Biochemist: The target is a phage gp6-like head-tail connector protein, or possibly one domain of it.

Its sequence is: MAVLTLEETKQYLRVDSSDEDGFISGLIETGERLCADVARMELSELEAHLPMVRIAVLYAAAYLYEHREQADHGELVQTLRSLLFGIRKEVF

The starting design is a 64-residue minibinder: SKEVRKKVKLKSNYADFLLYLAEGELEKAEENGGNEDYIKRAIYLLEKASDVIKEVIRIIKEDQ

Co-folded model of the target and the binder:
């Protein structure tokens, strides 16, 4: 089960054309992987926390969409840690 | 191509995030007396970053 669909992500980003579908799909995948890494989880484990995970993945995808050339790694990671606070594993 | 450049940039950014996270785990290890679980996590993240970088190299070579 995917955490986000392309369509709902495009609605969040306010993108209504298909010109960037491939790129946005890559952003969603990267955001999912990054959220799993930050939470110290496998992707399959994120599905148990979908409401919170959906918010975090949308934030990551939107951040990378707008900051694709110069991402601030600390800024994004710290925000994701905050959004995932309730589910983030301490160690394993 | 332009699409390849976008893909390379996105994957390179992801690799950079993995390195940043690995450093954070090493900091946690220091705070916790060299806890091996944090060190193992850091190694895992570094190995994952290495795999991503290899994929980026493969993508660039295939575009040639």
């Amino acid at each position: 089960m995917a955490v986000l669909t392309l369509e709902e992500t495009k609605q969040y980003l306010r993108v209504d054309s298909s010109d960037e579908d491939g790129f946005i799909s890559g952003l969603i995948e990267t955001g999912e992987r990054l959220c799993a890494d930050v939470a110290r989880m496998e992707l399959s484990e994120l599905e148990a926390h979908l409401p919170m995970v959906r918010i975090a993945v949308l934030y990551a995808a939107a951040y990378l969409y707008e900051h694709r050339e110069q991402a601030d790694h600390g800024e994004l990671v710290q925000t994701l840690r905050s959004l995932l606070f309730g589910i983030r594993k301490e160690v394993f | 191509s332009k699409e390849v450049r976008k893909k390379v940039k996105l994957k390179s950014n992801y690799a950079d995030f993995l390195l940043y996270l690995a450093e954070g785990e090493l900091e946690k290890a220091e705070e916790n007396g060299g806890n091996e679980d944090y060190i193992k996590r850091a190694i895992y993240l570094l190995e994952k970053a290495s795999d991503v970088i290899k994929e980026v190299i493969r993508i660039i070579k295939e575009d040639q």

Where does it sit on the target?

Structural biologist: On a mostly helical surface. The binder's first helix runs past the target's Phe23, Leu27, Leu34, His73 and Val77, and its second meets the target's Asp37, Arg40 and Val91. All structures and outcomes here come from computation, not from experiment.

Biochemist: Is the mutant with Y14H, Y38H, K40F and R41H a better binder than the starting design?

Structural biologist: No, it's predicted to be far poorer, and it can't be placed reliably. Binder Tyr14 and Arg41 normally hydrogen-bond to target Asp37, while binder Tyr38 rests on target Val91. Shorter histidines may not reach those partners, but no single replacement can be blamed.

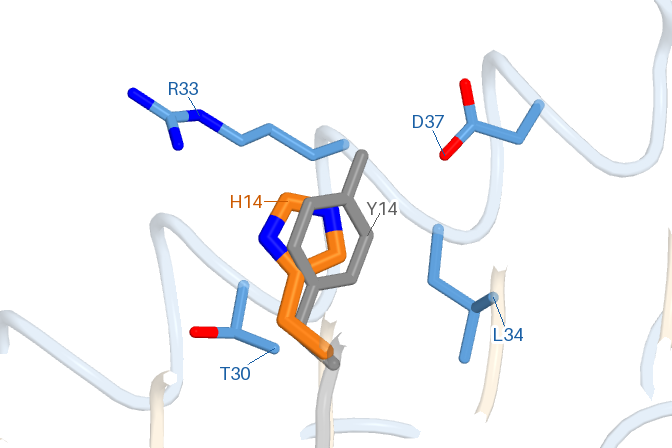
Y14H is laid onto the earlier pose near target Thr30, Arg33 and Asp37, with the old side chain gray, the new one orange and target residues blue. Throughout, dashed lines are the polar contacts of just the one model drawn; only those that persist from model to model count as bonds in the text.

Biochemist: I'm deciding whether to order N13K. Does it bind better or worse?

Structural biologist: Worse; predicted binding drops sharply. Binder Asn13, on the first helix, hydrogen-bonds to the backbone of target Arg68. The lysine mutant has no dependable pose, so its contacts can't explain the drop.

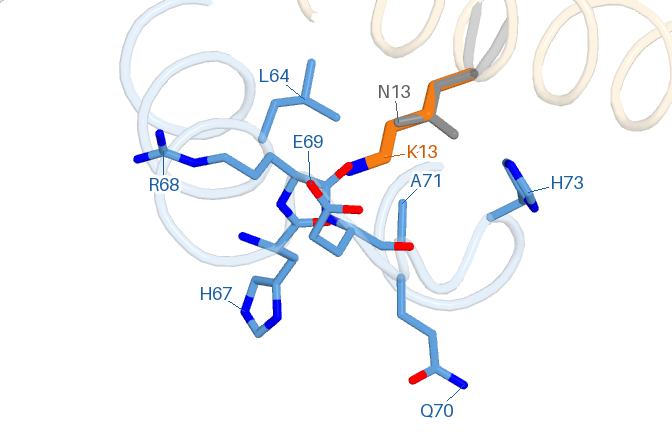
N13K is superimposed on the earlier pose beside target Leu64, Arg68 and His73.

Biochemist: Would F17L, L18A, L19I and D37N together be a step backward?

Structural biologist: Yes, modelled binding worsens greatly. Binder Leu17 keeps the phenylalanine's contacts with target Leu34, His73 and Leu76, but misses Leu64 and Val77. Binder position 18 loses a faint contact, position 19 has no steady partner either way, and Asn37 gains a hydrogen bond to the backbone of target Phe92. Thinner hydrophobic packing is a possible cause.

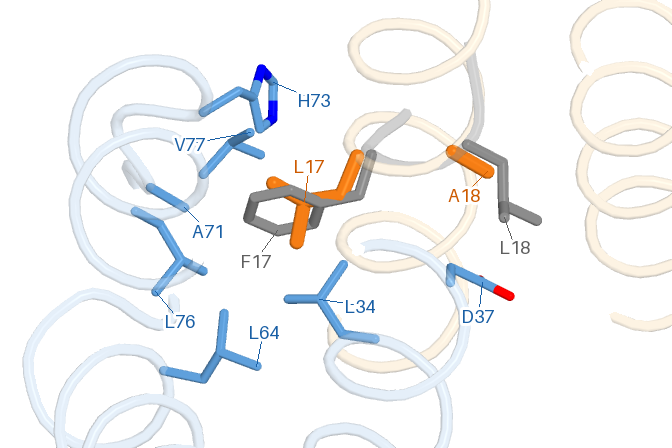
F17L and L18A are shown with target Leu34, Asp37, Leu64 and Val77.

Biochemist: Does K6W make a better binder than the starting design?

Structural biologist: Yes, it's predicted to be better, and it becomes the best design so far. Early in the binder's first helix, Lys6 lies against target Phe23; tryptophan reaches target Arg68 too, and its broad ring probably buries more surface. Binder Lys9 also gains a salt bridge to target Glu69, although binder Asn13 loses its bond to the target's backbone.

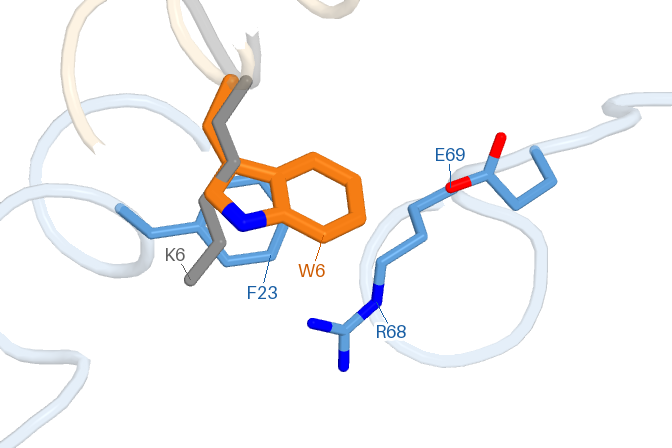
K6W appears beside target Phe23, Arg68 and Glu69.

Biochemist: Suppose I add K9F, N13K, F17L and V52T to that. Better or worse?

Structural biologist: Better; computed binding improves, and all four carry forward. Binder Phe9 trades the salt bridge for packing against target Phe23 and Arg68. Binder position 13 exchanges a hydrogen bond to target His73 for contact with target Leu64 and Ala71. Binder Leu17 gives up those same two residues and target Val77, while position 52 stays off the interface. N13K and F17L both appear in earlier losing mutants, so context seems to matter: perhaps the lysine's carbon chain fills space the phenylalanine vacates.

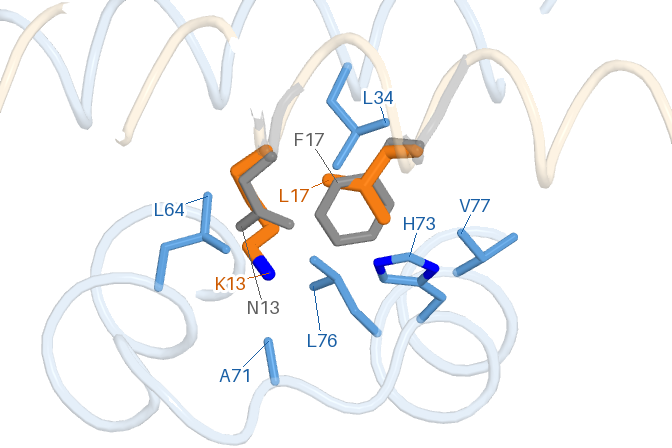
F17L and N13K are drawn among target Leu34, Leu64, Ala71 and His73.

Biochemist: Would L10I with D37M set the binder back?

Structural biologist: No, the prediction is more like standing still, so neither is kept. Binder Ile10 covers target Phe23, Gly26 and Leu27 as leucine does, and adds Thr30. Binder Met37 touches target Val91 just as aspartate does. The first patch apparently accepts either branched hydrophobic side chain.

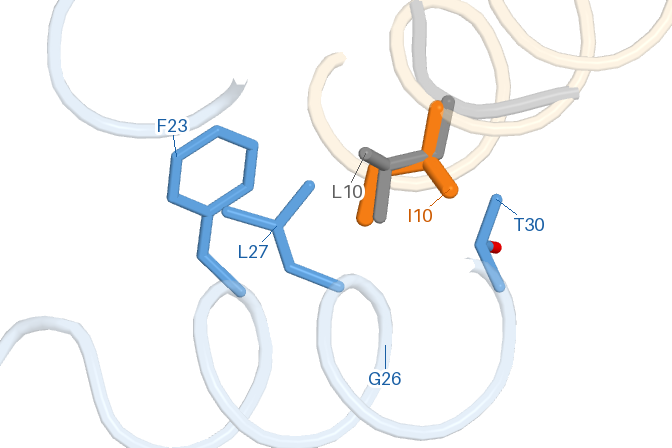
L10I faces target Phe23, Gly26, Leu27 and Thr30.

Biochemist: Does the mutant with L10G, Y14E, Y20I and R41I beat the best design so far?

Structural biologist: No, it's expected to bind far more poorly, and no trustworthy pose emerges. It strips away the binder's Leu10 side chain, the Tyr20 ring that lies on target His73, Gly74 and Val77, and the groups on binder Tyr14 and Arg41 that bond to target Asp37. Any of those losses could contribute.

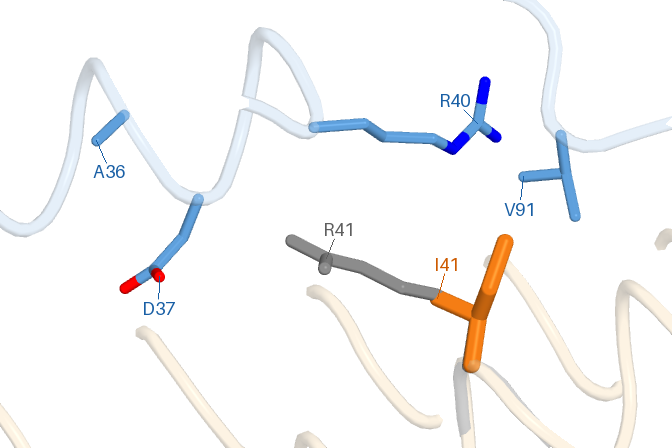
R41I is overlaid on the earlier pose near target Asp37, Arg40 and Val91.

Biochemist: If I order D37N alone, should I expect better or worse binding?

Structural biologist: Neither; it's predicted to be about the same, and the aspartate stays. Either side chain on the binder's second helix rests against target Val91, which suggests that charge matters little at this position.

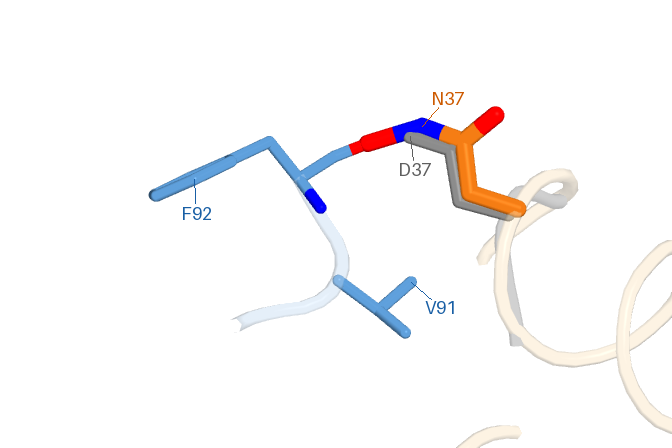
The binder's D37N is shown next to target Val91 and Phe92.

Biochemist: Would L10N plus K13I be a step backward?

Structural biologist: Yes, a large one in the predictions. Binder Asn10 keeps target Gly26 but loses Phe23 and Leu27, and binder Ile13 keeps target Leu64 but loses Ala71. Target His73 gains a hydrogen bond from binder Asp16 and loses contact with binder Tyr20. A polar amide probably suits the greasy patch badly, though both replacements may count.

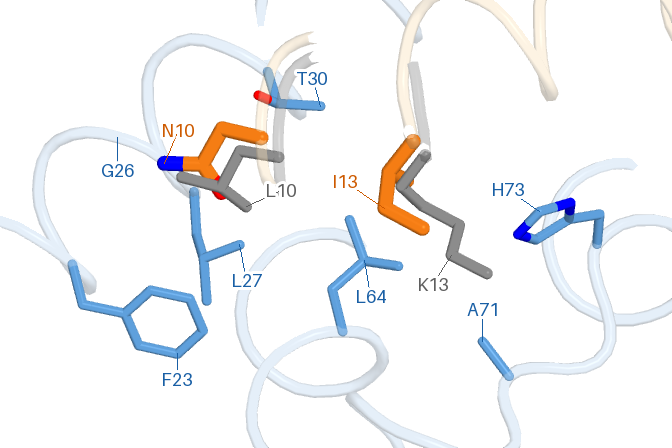
L10N and K13I appear with target Phe23, Gly26, Leu27, Leu64 and Ala71.

Biochemist: Is the version with L10A and L17Q a better binder?

Structural biologist: No, it's computed to be much poorer, with no reliable placement. These two binder leucines cover hydrophobic patches, one at target Phe23 and Leu27, the other at target Leu34 and Leu76. Alanine is plausibly too small for the first and glutamine too polar for the second.

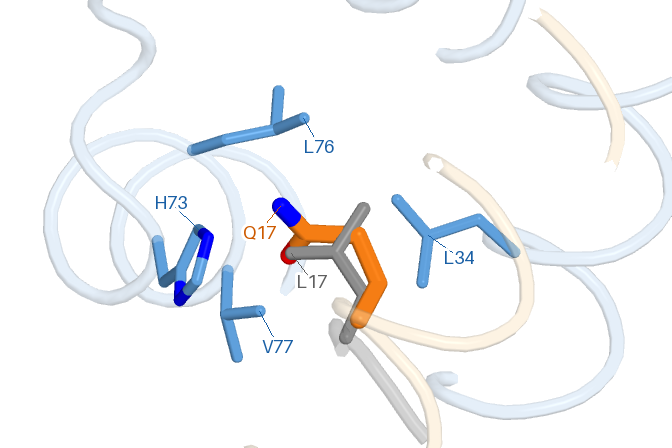
L17Q is shown with target Leu34, His73, Leu76 and Val77.

Biochemist: I'm considering L10G with R41G. Which way does binding go?

Structural biologist: Down; it's predicted to be worse. Binder Gly10 only grazes target Thr30, and binder Gly41 only grazes target Phe92, so the leucine's packing and the arginine's hydrogen bond are gone. Glycine also tends to destabilize helices. New contacts from binder Glu25, Tyr38 and Tyr44 to the target's C-terminal tail may partly compensate.

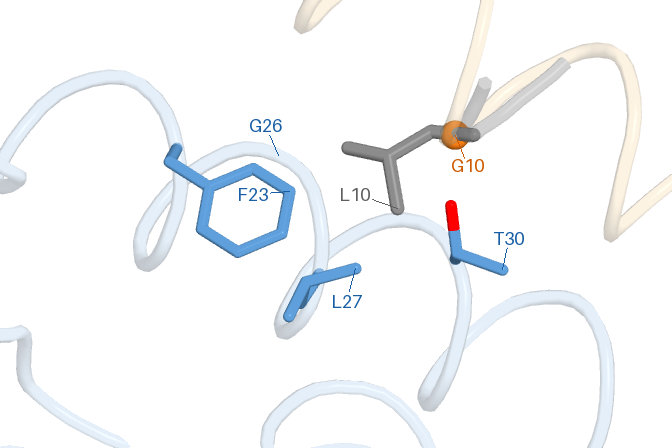
L10G is drawn opposite target Phe23, Gly26, Leu27 and Thr30.

Biochemist: Would W6V, F9Y, D16Y and N35V lose ground?

Structural biologist: Yes, expected binding falls a long way. Binder Val6 keeps target Phe23 but loses Gly22, and binder Tyr9 bonds to the backbone of target Arg68 instead of packing against that residue. Binder Tyr16 still meets target His73, while Val35, in the binder's loop, loses a faint contact. Binder Leu21 and Arg41 also let go of target Asp37 as contacts form with the target's tail, so the binder may have shifted unfavorably.

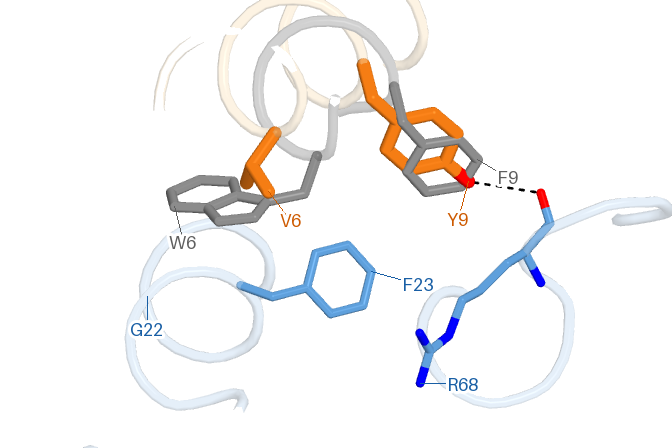
F9Y and W6V sit beside target Gly22, Phe23 and Arg68.

Biochemist: Is R41K alone an improvement on the best design so far?

Structural biologist: No, it's a far poorer binder by prediction. Lysine still lies against the like-charged target Arg40, but lacks arginine's hydrogen bond to the backbone of target Asp37. Binder Leu21 loses contact with that aspartate too. Since the charge is unchanged, I infer that arginine's reach and hydrogen bonding matter, though the contacts don't explain why the mutant containing R41G suffers less.

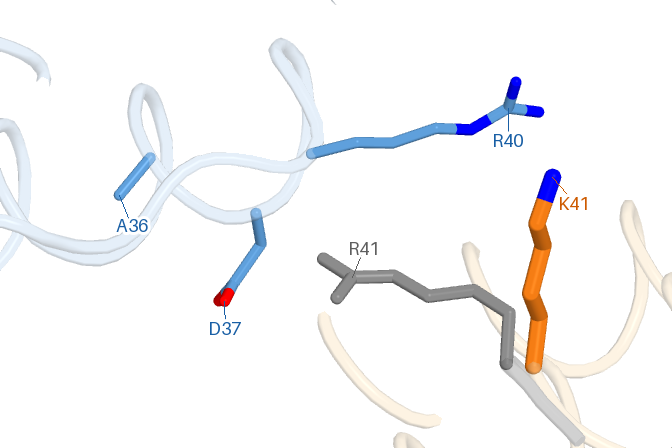
R41K is shown near target Ala36, Asp37 and Arg40.

Biochemist: Would an order for L10K, D16R, Y20Q and R41T get me tighter or weaker binding?

Structural biologist: Much weaker, the predictions say, and the pose is uncertain. Binder position 10 brings a charge to a hydrophobic patch, positions 16 and 20 alter the side chains on target His73, and threonine is probably too short to make binder Arg41's hydrogen bond. Their effects can't be separated.

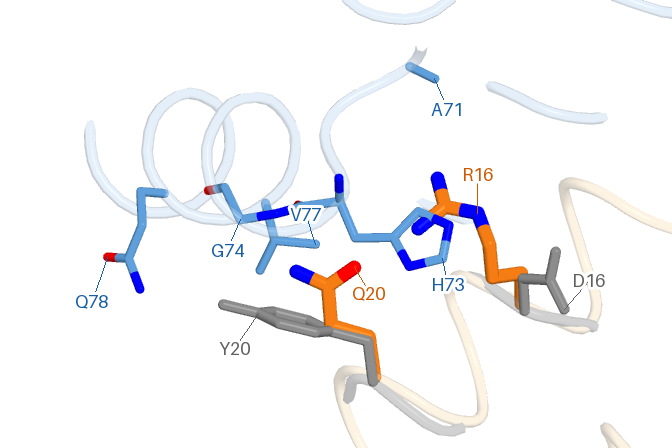
Y20Q and D16R are laid onto the earlier pose by target His73, Gly74 and Val77.

Biochemist: Would K2R with K28E be a step backward?

Structural biologist: No, a predicted step forward, and both join the best design so far. Neither lysine, at opposite ends of the binder's first helix, has a steady partner. Binder Arg2 now hydrogen-bonds to the backbone of target Asp19, binder Glu28 brushes target Arg81, and binder Glu25 gains a salt bridge to target Arg88. The new bond, the added negative charge near the target's arginines, or both may help.

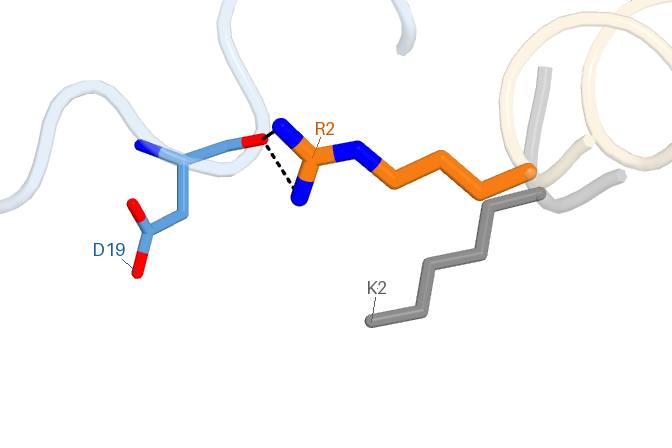
K2R is drawn with target Asp19.

Biochemist: Is the mutant with L10H, Y20D, R41Y and L45F better than that?

Structural biologist: No, it's modelled as a poorer binder. Binder His10 keeps the leucine's partners and adds a hydrogen bond to the backbone of target Phe23, and binder Phe45 still touches target Asp37. But binder Asp20 loses the tyrosine's packing and sits near the negative target Asp72, while binder Tyr41 lacks the arginine's hydrogen bond. Those two look the likelier costs.

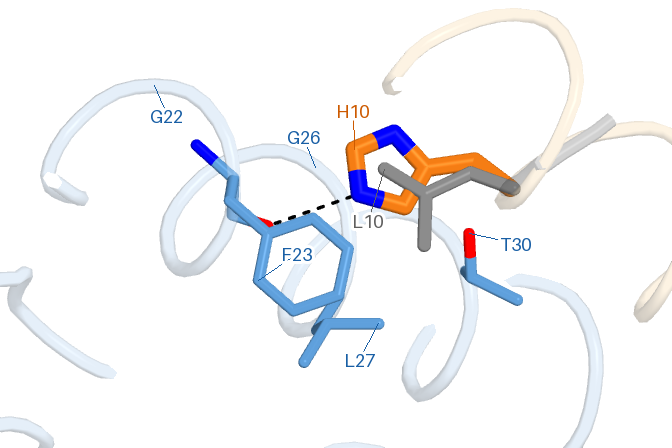
L10H appears against target Phe23, Gly26, Leu27 and Thr30.

Biochemist: I'm weighing up E25R. Does it bind better or worse?

Structural biologist: Worse; predicted binding drops. Binder Glu25 forms salt bridges with target Arg40 and Arg88. Arginine forfeits both and puts positive charge near target Arg81 and Arg88, presumably repelling them. The binder's Asp37 picks up target Arg40, but both it and binder Tyr38 leave target Val91.

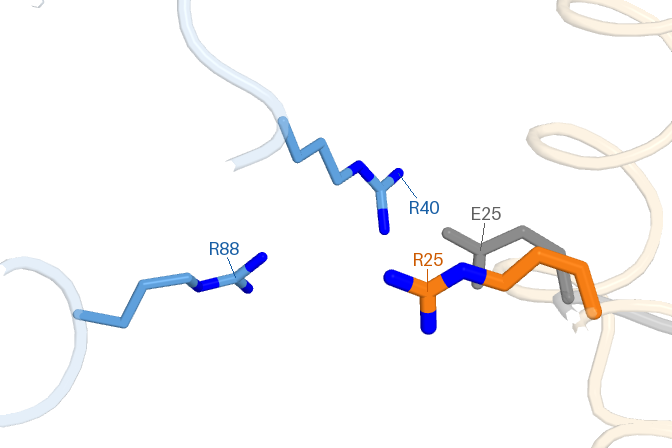
E25R is shown with target Arg40 and Arg88.

Biochemist: Would F9Q be a setback?

Structural biologist: No, computed binding stays about level, and phenylalanine is retained. Binder Phe9 lies against target Phe23 and Arg68, which glutamine only skims. The ring therefore seems dispensable here, even though it arrives as part of an improved mutant.

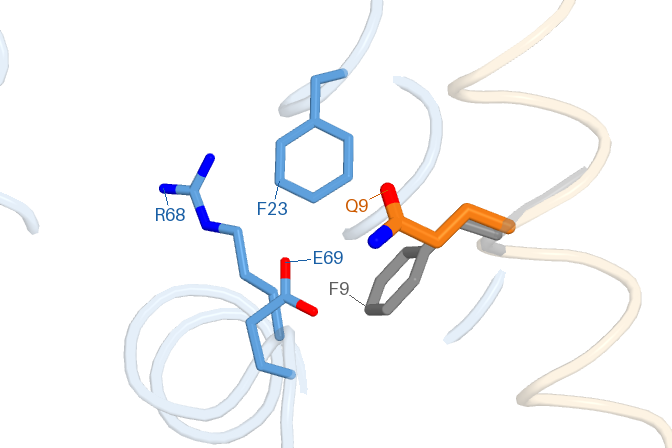
F9Q is drawn near target Phe23, Arg68 and Glu69.

Biochemist: Do F9Y, L10Y, Y14E and Y20H make a better binder than the best design so far?

Structural biologist: No, a far poorer one is predicted. Binder Tyr9 adds contacts with target Leu27 and Leu64, and binder Tyr10 keeps the leucine's partners. Binder Glu14 gains a salt bridge to target Arg33 but loses the hydrogen bond to target Asp37, and binder His20 keeps target His73 without Gly74 or Val77. Losing the two original tyrosines may outweigh the added contacts.

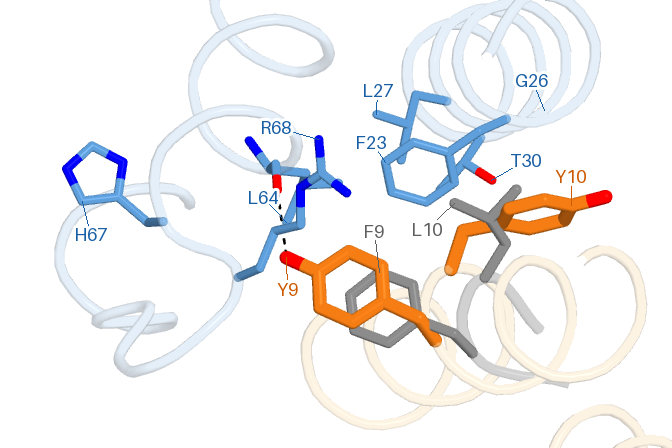
L10Y and F9Y appear among target Phe23, Leu27, Leu64 and Arg68.

Biochemist: Which design is best overall?

Structural biologist: The one carrying K2R, K6W, K9F, N13K, F17L, K28E and V52T. It has a confidently modelled interface and is predicted to bind far better than the start.

Its sequence is: SREVRWKVFLKSKYADLLLYLAEGELEEAEENGGNEDYIKRAIYLLEKASDTIKEVIRIIKEDQ

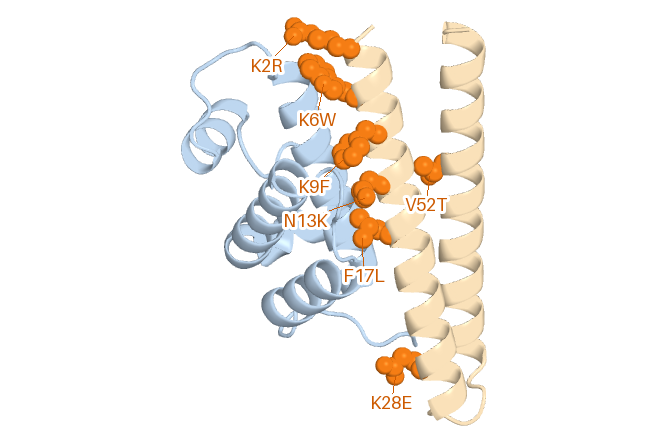
The whole final complex shows the target in pale blue and the binder in pale orange, with side chains that differ from the start as orange spheres.

Biochemist: So what does this target want from a binder?

Structural biologist: The predictions favor a hydrophobic stripe along the binder's first helix: tryptophan at 6 and leucine or isoleucine at 10 around target Phe23, leucine at 17 on target Leu34 and Leu76, accompanied by lysine at 13, and tyrosine at 20 over target His73 and Val77. They also favor binder Tyr14 and Arg41 hydrogen-bonding to target Asp37, and binder Glu25 facing the target's arginines, with binder Arg2 and Glu28 helpful as a pair. Single replacements support positions 6, 25 and 41; the rest is inferred from combinations.

Binder positions 9 and 37 tolerate some change. The predictions argue against tiny or polar residues at 10, positive charge at 25, giving up the tyrosines at 14 and 20, and replacing Arg41, even with lysine.